# Designing a minibinder for an ACT domain-containing protein

The target is an ACT domain-containing protein from Bacteria candidate phyla.

Target sequence: MKEFRLSLPHRPSELANVAEALARKGVNLKSVAGLSEGNKATIALVGHDVNALRQALQEARIRFEEVELLTVEMEDQPGQLADLAAKLSNAGVNLTSLYVLGKEGGKVQLGLTTDQVPKAKKALGQ

Starting binder sequence: SKEKLTLAEILKLAVEAAEEKGFFDPNGRIIWQFTFDDDGKTIFAKVTHFKKDGSTDVIVLKAEKN

A model of the two together, with the target as the first chain:
């Protein structure tokens, strides 16, 4: 799975332009996560169709980085996120980001990014 | 019946609401996220403004799962 990472100026027009472009092109978003602070915003987009999202951003002339997104499914129960964090920490994996991609049937799907993809995959048994 | 908005359209509306409420404050932070209800059938665009004084404001817009 891919995270499409955008770096934008911290202005409403910048993120609004992205959202409008995606809406106009009918992109099927799966998740959004982001932080706006100071003079910039970092926005993570995940689409159900990677190629469709890439093409929409390219056609709208929006700059982005594609980052490998690792996914983990777990029971939506107390302590599960902490157990995941401990597992990755014990394996020496430094996470760049961690966010929810969806919920279904008492399960939650998480997305995570890291500079240490092979190490993270090994720790997750992937 | 009523028109169904896409998640991208709801994100656009969330940005507009955040601008109207003054969330684009150079001294604060904004967190942008989709959140899910307990059964995962409803998706929300949640925008949180953390102000310098330690207070917070939240905008939540309901979105339909595709």
């Amino acid at each position: 799975m891919k995270e499409f990472r955008l770096s934008l100026p911290h202005r409403p027009s910048e993120l609004a332009n992205v959202a409008e472009a995606l809406a106009r092109k009918g992109v099927n978003l799966k998740s959004v996560a982001g932080l706006s602070e100071g003079n910039k915003a970092t926005i993570a987009l995940v689409g159900h169709d990677v190629n469709a999202l890439r093409q929409a951003l390219q056609e709208a002339r929006i700059r982005f980085e594609e980052v490998e997104l690792l996914t983990v499914e777990m029971e939506d129960q107390p302590g599960q996120l902490a157990d995941l964090a401990a597992k990755l920490s014990n394996a020496g994996v430094n996470l760049t980001s961690l966010y929810v991609l969806g919920k279904e049937g008492g399960k939650v799907q998480l997305g995570l990014t890291t500079d240490q993809v092979p190490k993270a995959k090994k720790a997750l048994g992937q | 019946s009523k028109e169904k908005l896409t998640l991208a359209e709801i994100l656009k509306l969330a940005v507009e609401a955040a601008e109207e409420k003054g969330f684009f404050d150079p001294n604060g932070r904004i967190i942008w996220q989709f959140t899910f209800d307990d059964d995962g059938k409803t998706i929300f665009a949640k925008v949180t403004h953390f102000k310098k004084d330690g207070s917070t404001d939240v905008i939540v817009l309901k979105a339909e799962k595709n």

All structures and binding effects described here are inferred by computation, not observed in experiments.

## The helix, loop and strand

What does E9Q+D25P do to the starting binder? The pair is predicted to be harmful. In the binder's first helix, E9 rests against target A23, which Q9 only grazes, and loop residue 25 loses its faint contact with target H10. Binder F23 gains a backbone hydrogen bond to H10, but the starting design remains the baseline.

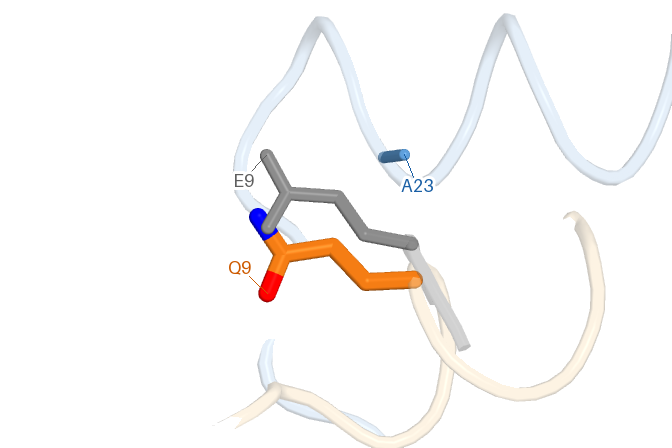
E9Q beside target A23, with the old side chain gray, the new one orange and target residues blue, as in all close-ups. Dashes in these pictures mark polar contacts in a single prediction; the text goes by what most predictions agree on, which may be fewer bonds.

How does F36V, in the binder's first strand, fare? The calculation favors it, and it becomes the baseline. F36 lies against target V100, L101, G102 and K103, whereas valine makes only light contacts. Meanwhile, binder T35 reaches target V100, and binder L7 and L11 reach target V32 and L15. Removing the ring may let the binder settle differently, although some contacts are also lost.

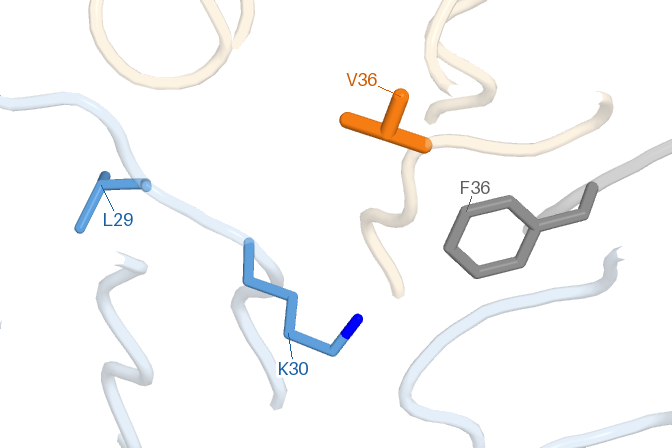
F36V near target L29 and K30, with the old binder laid onto the new pose.

Does R29K, earlier in that strand, matter? It is predicted to be harmless but no improvement, so R29 stays. Lysine gives up arginine's contact with target L35 while keeping the salt bridge to target E37. Either positive side chain appears to serve.

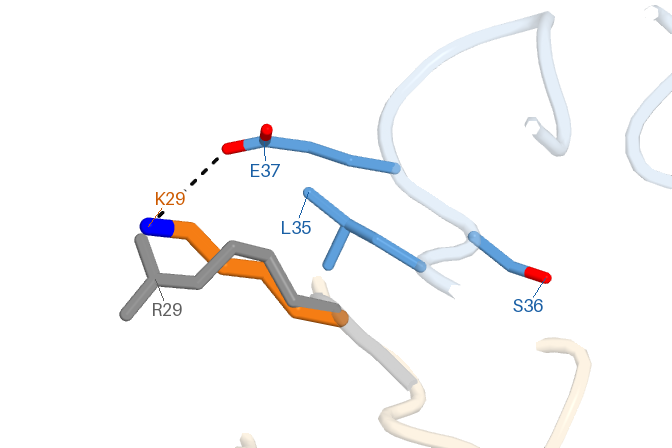
R29K with target L35, S36 and E37.

What follows from K12D+F24V+I30M? This round is strongly disfavored by the calculation, and no reliable bound structure emerges. In the baseline, helix residue K12 forms a salt bridge with target E20, loop residue F24 covers target H10, R11 and P12, and strand residue I30 pairs with target S36. Aspartate could repel E20 and valine offers less surface than a ring, but neither explanation is tested alone.

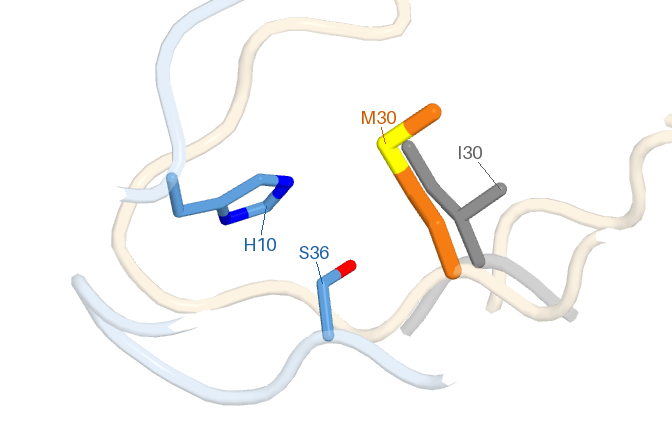
I30M with target H10 and S36.

And L7Q+E19I+F24W, across the helix and loop? The prediction is that they are very harmful. Q7 hydrogen-bonds to the backbone of target S31 but loses leucine's contact with target V32. I19 meets target P12 as glutamate does, and W24 adds contact with target L15 and a hydrogen bond to H10. Binder A8, L11 and V15 each lose contact, so the local gains may come at the helix's expense.

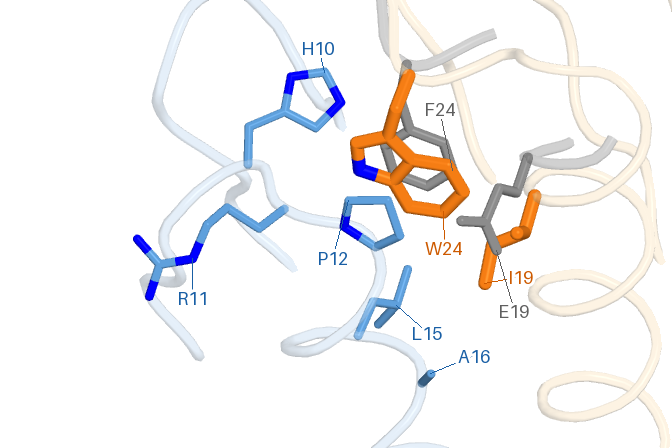
F24W and E19I with target H10, R11, P12, L15 and A16.

How is E19W+W32V+D39R judged? The calculation strongly disfavors it and cannot place the binder with confidence. Baseline E19 touches target P12, and loop residue D39 sits near the like charge of target E104. Strand residue W32 lies against target L15 and G34 and hydrogen-bonds to target S36. Valine lacks tryptophan's reach and side-chain hydrogen bond donor, a plausible cause, though the other mutations may contribute.

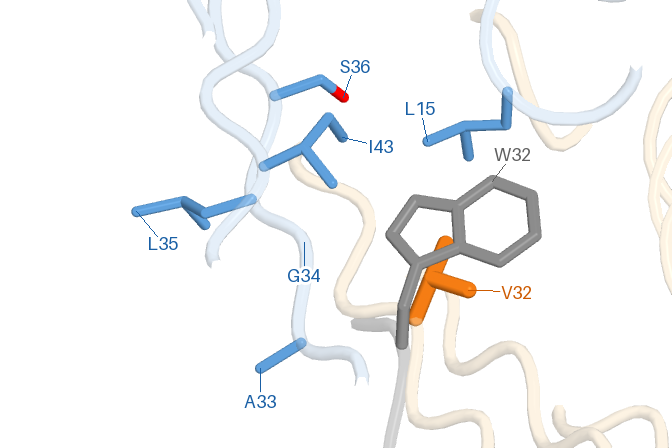
W32V with target L15, A33, G34, L35, S36 and I43.

What happens with P26S+R29K? Together they are predicted to be harmful. K29 again keeps the salt bridge to target E37, while loop residue 26 loses its slight contact with target G38. Since R29K alone is neutral on this baseline, P26S is the likelier cause, perhaps because proline's rigidity shapes the loop.

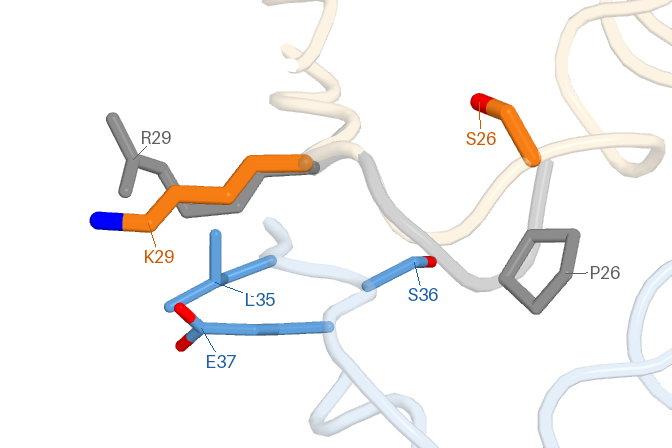
R29K and P26S with target L35, S36 and E37.

## The helix face and strand pairing

What does the binder make of V15I, in its first helix? The mutation is disfavored by the calculation. Both side chains touch target P12, L15 and A16. Nearby, target L15 gains contact with binder F24 and loses it with binder L11. The site may already be filled by valine, so that an extra carbon shifts its neighbors.

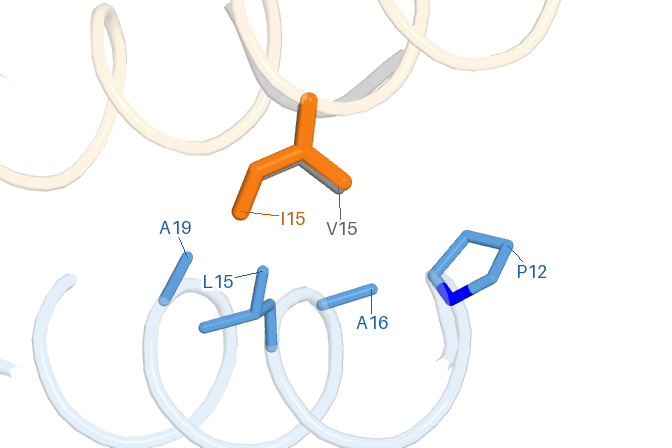
V15I with target P12, L15, A16 and A19.

What about L11W+I30L+F34L? This combination is predicted to be helpful and is carried forward as the baseline. Where L11 touches target L15 and A19, W11 spans V18, A19, V32, I43 and L45, a hydrophobic patch well suited to a large ring. In the strand, L30 keeps its backbone hydrogen bond to target S36 and reaches H10, while L34 preserves the pairing with target V32. W11 changes the contacts most, but the credit belongs to the set.

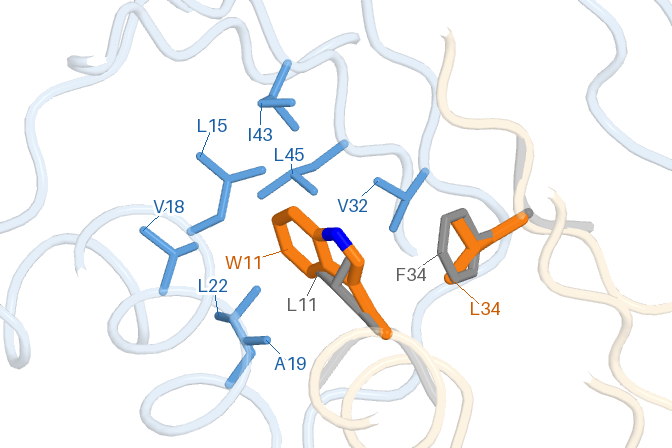
L11W and F34L with target L15, V18, A19, L22, V32, I43 and L45.

Where does E9G+L30F+L34F lead? To a design the calculation strongly disfavors. Position 9 still only skims target A23, and both phenylalanines keep their backbone pairing, with F30 adding contact with target S36. Binder T35, however, loses target L101 and G102. The rings may shift the strand, and glycine may weaken the helix.

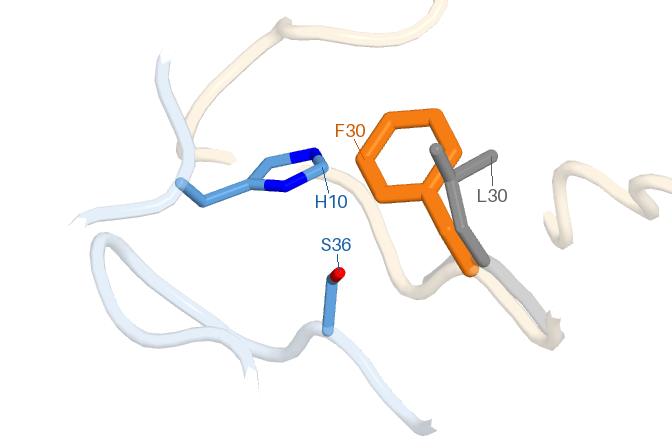
L30F with target H10 and S36.

How do K12L+V36S compare with the baseline? They are favored by the calculation, and both join it. L12 trades the salt bridge to target E20 for nonpolar contact along A16, A19 and E20. S36 forms a backbone hydrogen bond with target K103, which valine only brushes, and binder T35 gains hydrogen bonds to the backbone of target L101 and G102. Both the helix packing and the strand's closer approach could contribute.

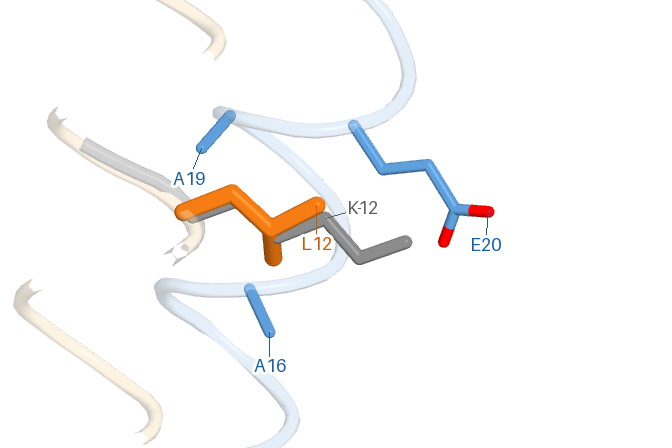
K12L with target A16, A19 and E20.

## The strand and its flanking loops

What is the effect of R29L+L34F+D39A? It is predicted to be very harmful. L29 in the binder touches target L35 and E37 but cannot complement the latter's charge, and F34 keeps the pairing with target V32. A39 removes the like charge near target E104, but also a hydrogen bond to the backbone of target G105. Binder T35 loses its hydrogen bonds to target L101 and G102, suggesting a disturbed polar network.

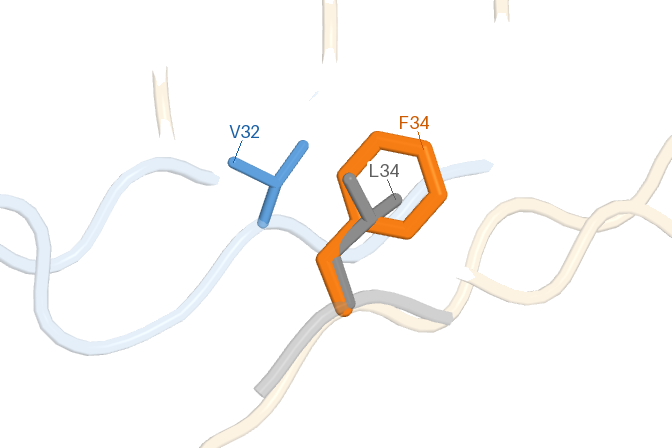
L34F with target V32.

Does E19D, in the helix, make a difference? It is predicted to be harmless, with no gain, and E19 is retained. The shorter acid still touches target P12, so that contact seems not to need glutamate's length.

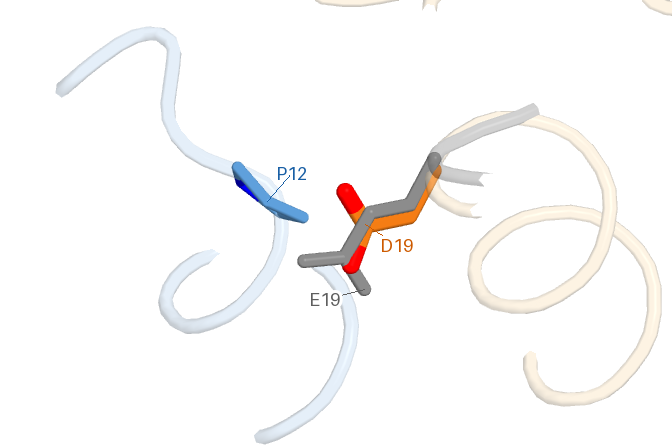
E19D with target P12.

How does the calculation treat F24W+P26L+L30N? It disfavors them. W24 covers the same target residues as phenylalanine, and L26 gains contact with target G38 and N39. N30 adds a hydrogen bond to target S36 but loses leucine's contact with H10. That loss, or a loop loosened by removing proline, might outweigh the gains.

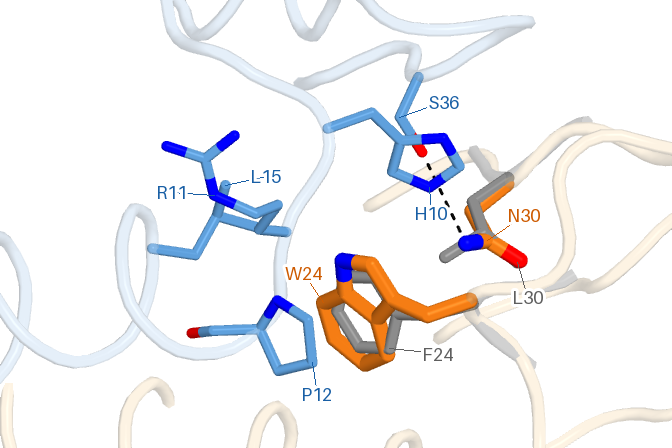
F24W and L30N with target H10, R11, P12, L15 and S36.

## The helix and strand together

What comes of L7F+S36N? The predicted effect is harmful. F7 keeps target L29 and K30 but loses S31. N36 still hydrogen-bonds to the backbone of target K103, but serine's backbone-to-backbone pairing is gone. Binder D37 loses target K103 and binder D39 its bond to target G105, hinting that the strand's end is displaced.

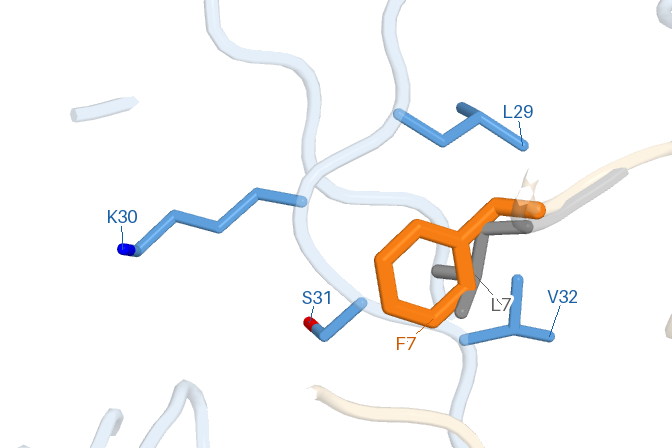
L7F with target L29, K30, S31 and V32.

And if the binder carries W11L+T35S+S36I? This round is disfavored by the calculation. L11 touches target L15, A19 and V32 but no longer reaches V18, I43 or L45. S35 loses threonine's hydrogen bonds to the target backbone, and I36 loses the pairing with target K103. Helix and strand both give up contacts, so the cost cannot be assigned to either.

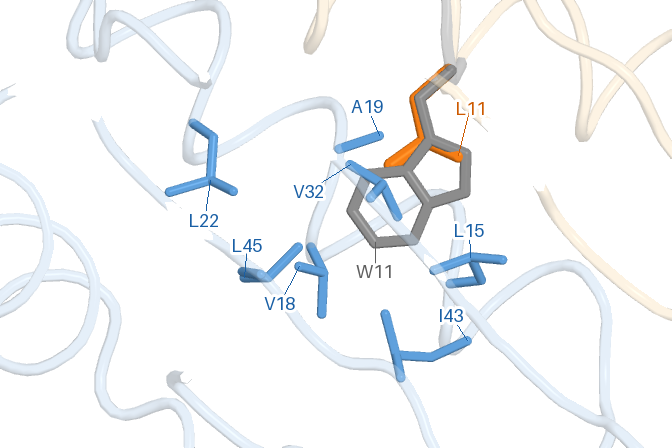
W11L with target L15, V18, A19, L22, V32, I43 and L45.

What does L34F+K65A do? It is predicted to be harmful, and the baseline stands. F34 pairs with target V32 as leucine does, while position 65, in the binder's tail, loses only glancing contacts with target N28 and H48. Binder L12 loses target A19, and binder F24 loses target L15. Every round restoring F34 is disfavored, which suggests that leucine fits better here, although L34F is never tested alone.

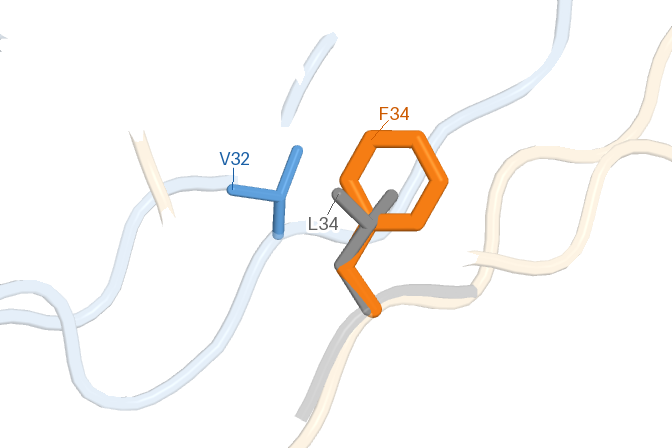
L34F with target V32.

## The assembled interface

The best design overall comes from the K12L+V36S round. It differs from the start by L11W+K12L+I30L+F34L+F36S, has a confidently modelled interface, and is strongly favored over the start by the calculation.

Best binder sequence: SKEKLTLAEIWLLAVEAAEEKGFFDPNGRLIWQLTSDDDGKTIFAKVTHFKKDGSTDVIVLKAEKN

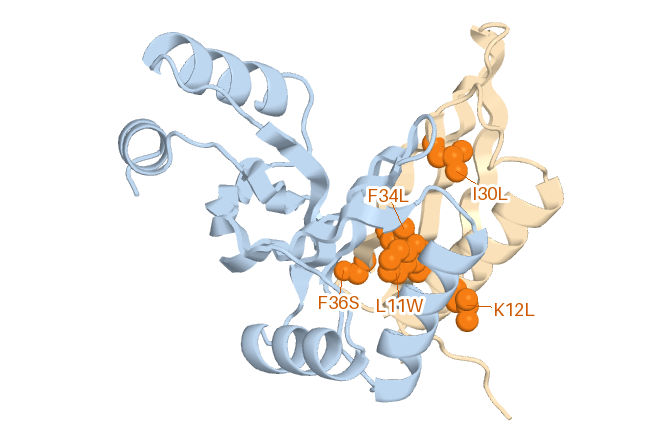
The whole final complex, with the target pale blue, the binder pale orange and side chains that differ from the start as orange spheres.

## What this target wants

The predictions favor a nonpolar face on the binder's helix: W11 in the patch around target V18, V32, I43 and L45, L12 along target A16 to E20, and compact V15 beside target P12. L7 and A8 extend this face, while loop residue F24 covers target H10 to P12 and L15.

They also favor a strand that pairs with the target backbone, with binder L30, W32 and L34 opposite target S36, G34 and V32. Further along, binder T35 and a small S36 hydrogen-bond to the backbone of target L101 to K103. Arginine or lysine suits position 29, facing target E37, and either acid suits position 19.

The clearest things to avoid in these predictions are isoleucine at 15 and, on the starting binder, phenylalanine at 36. Restoring F34, replacing F24, P26 or W32, and putting aspartate at 12 also accompany disfavored designs, but only in combination with other mutations. Added contacts or hydrogen bonds alone do not ensure better predicted binding, so judge each side chain by what happens across the whole interface.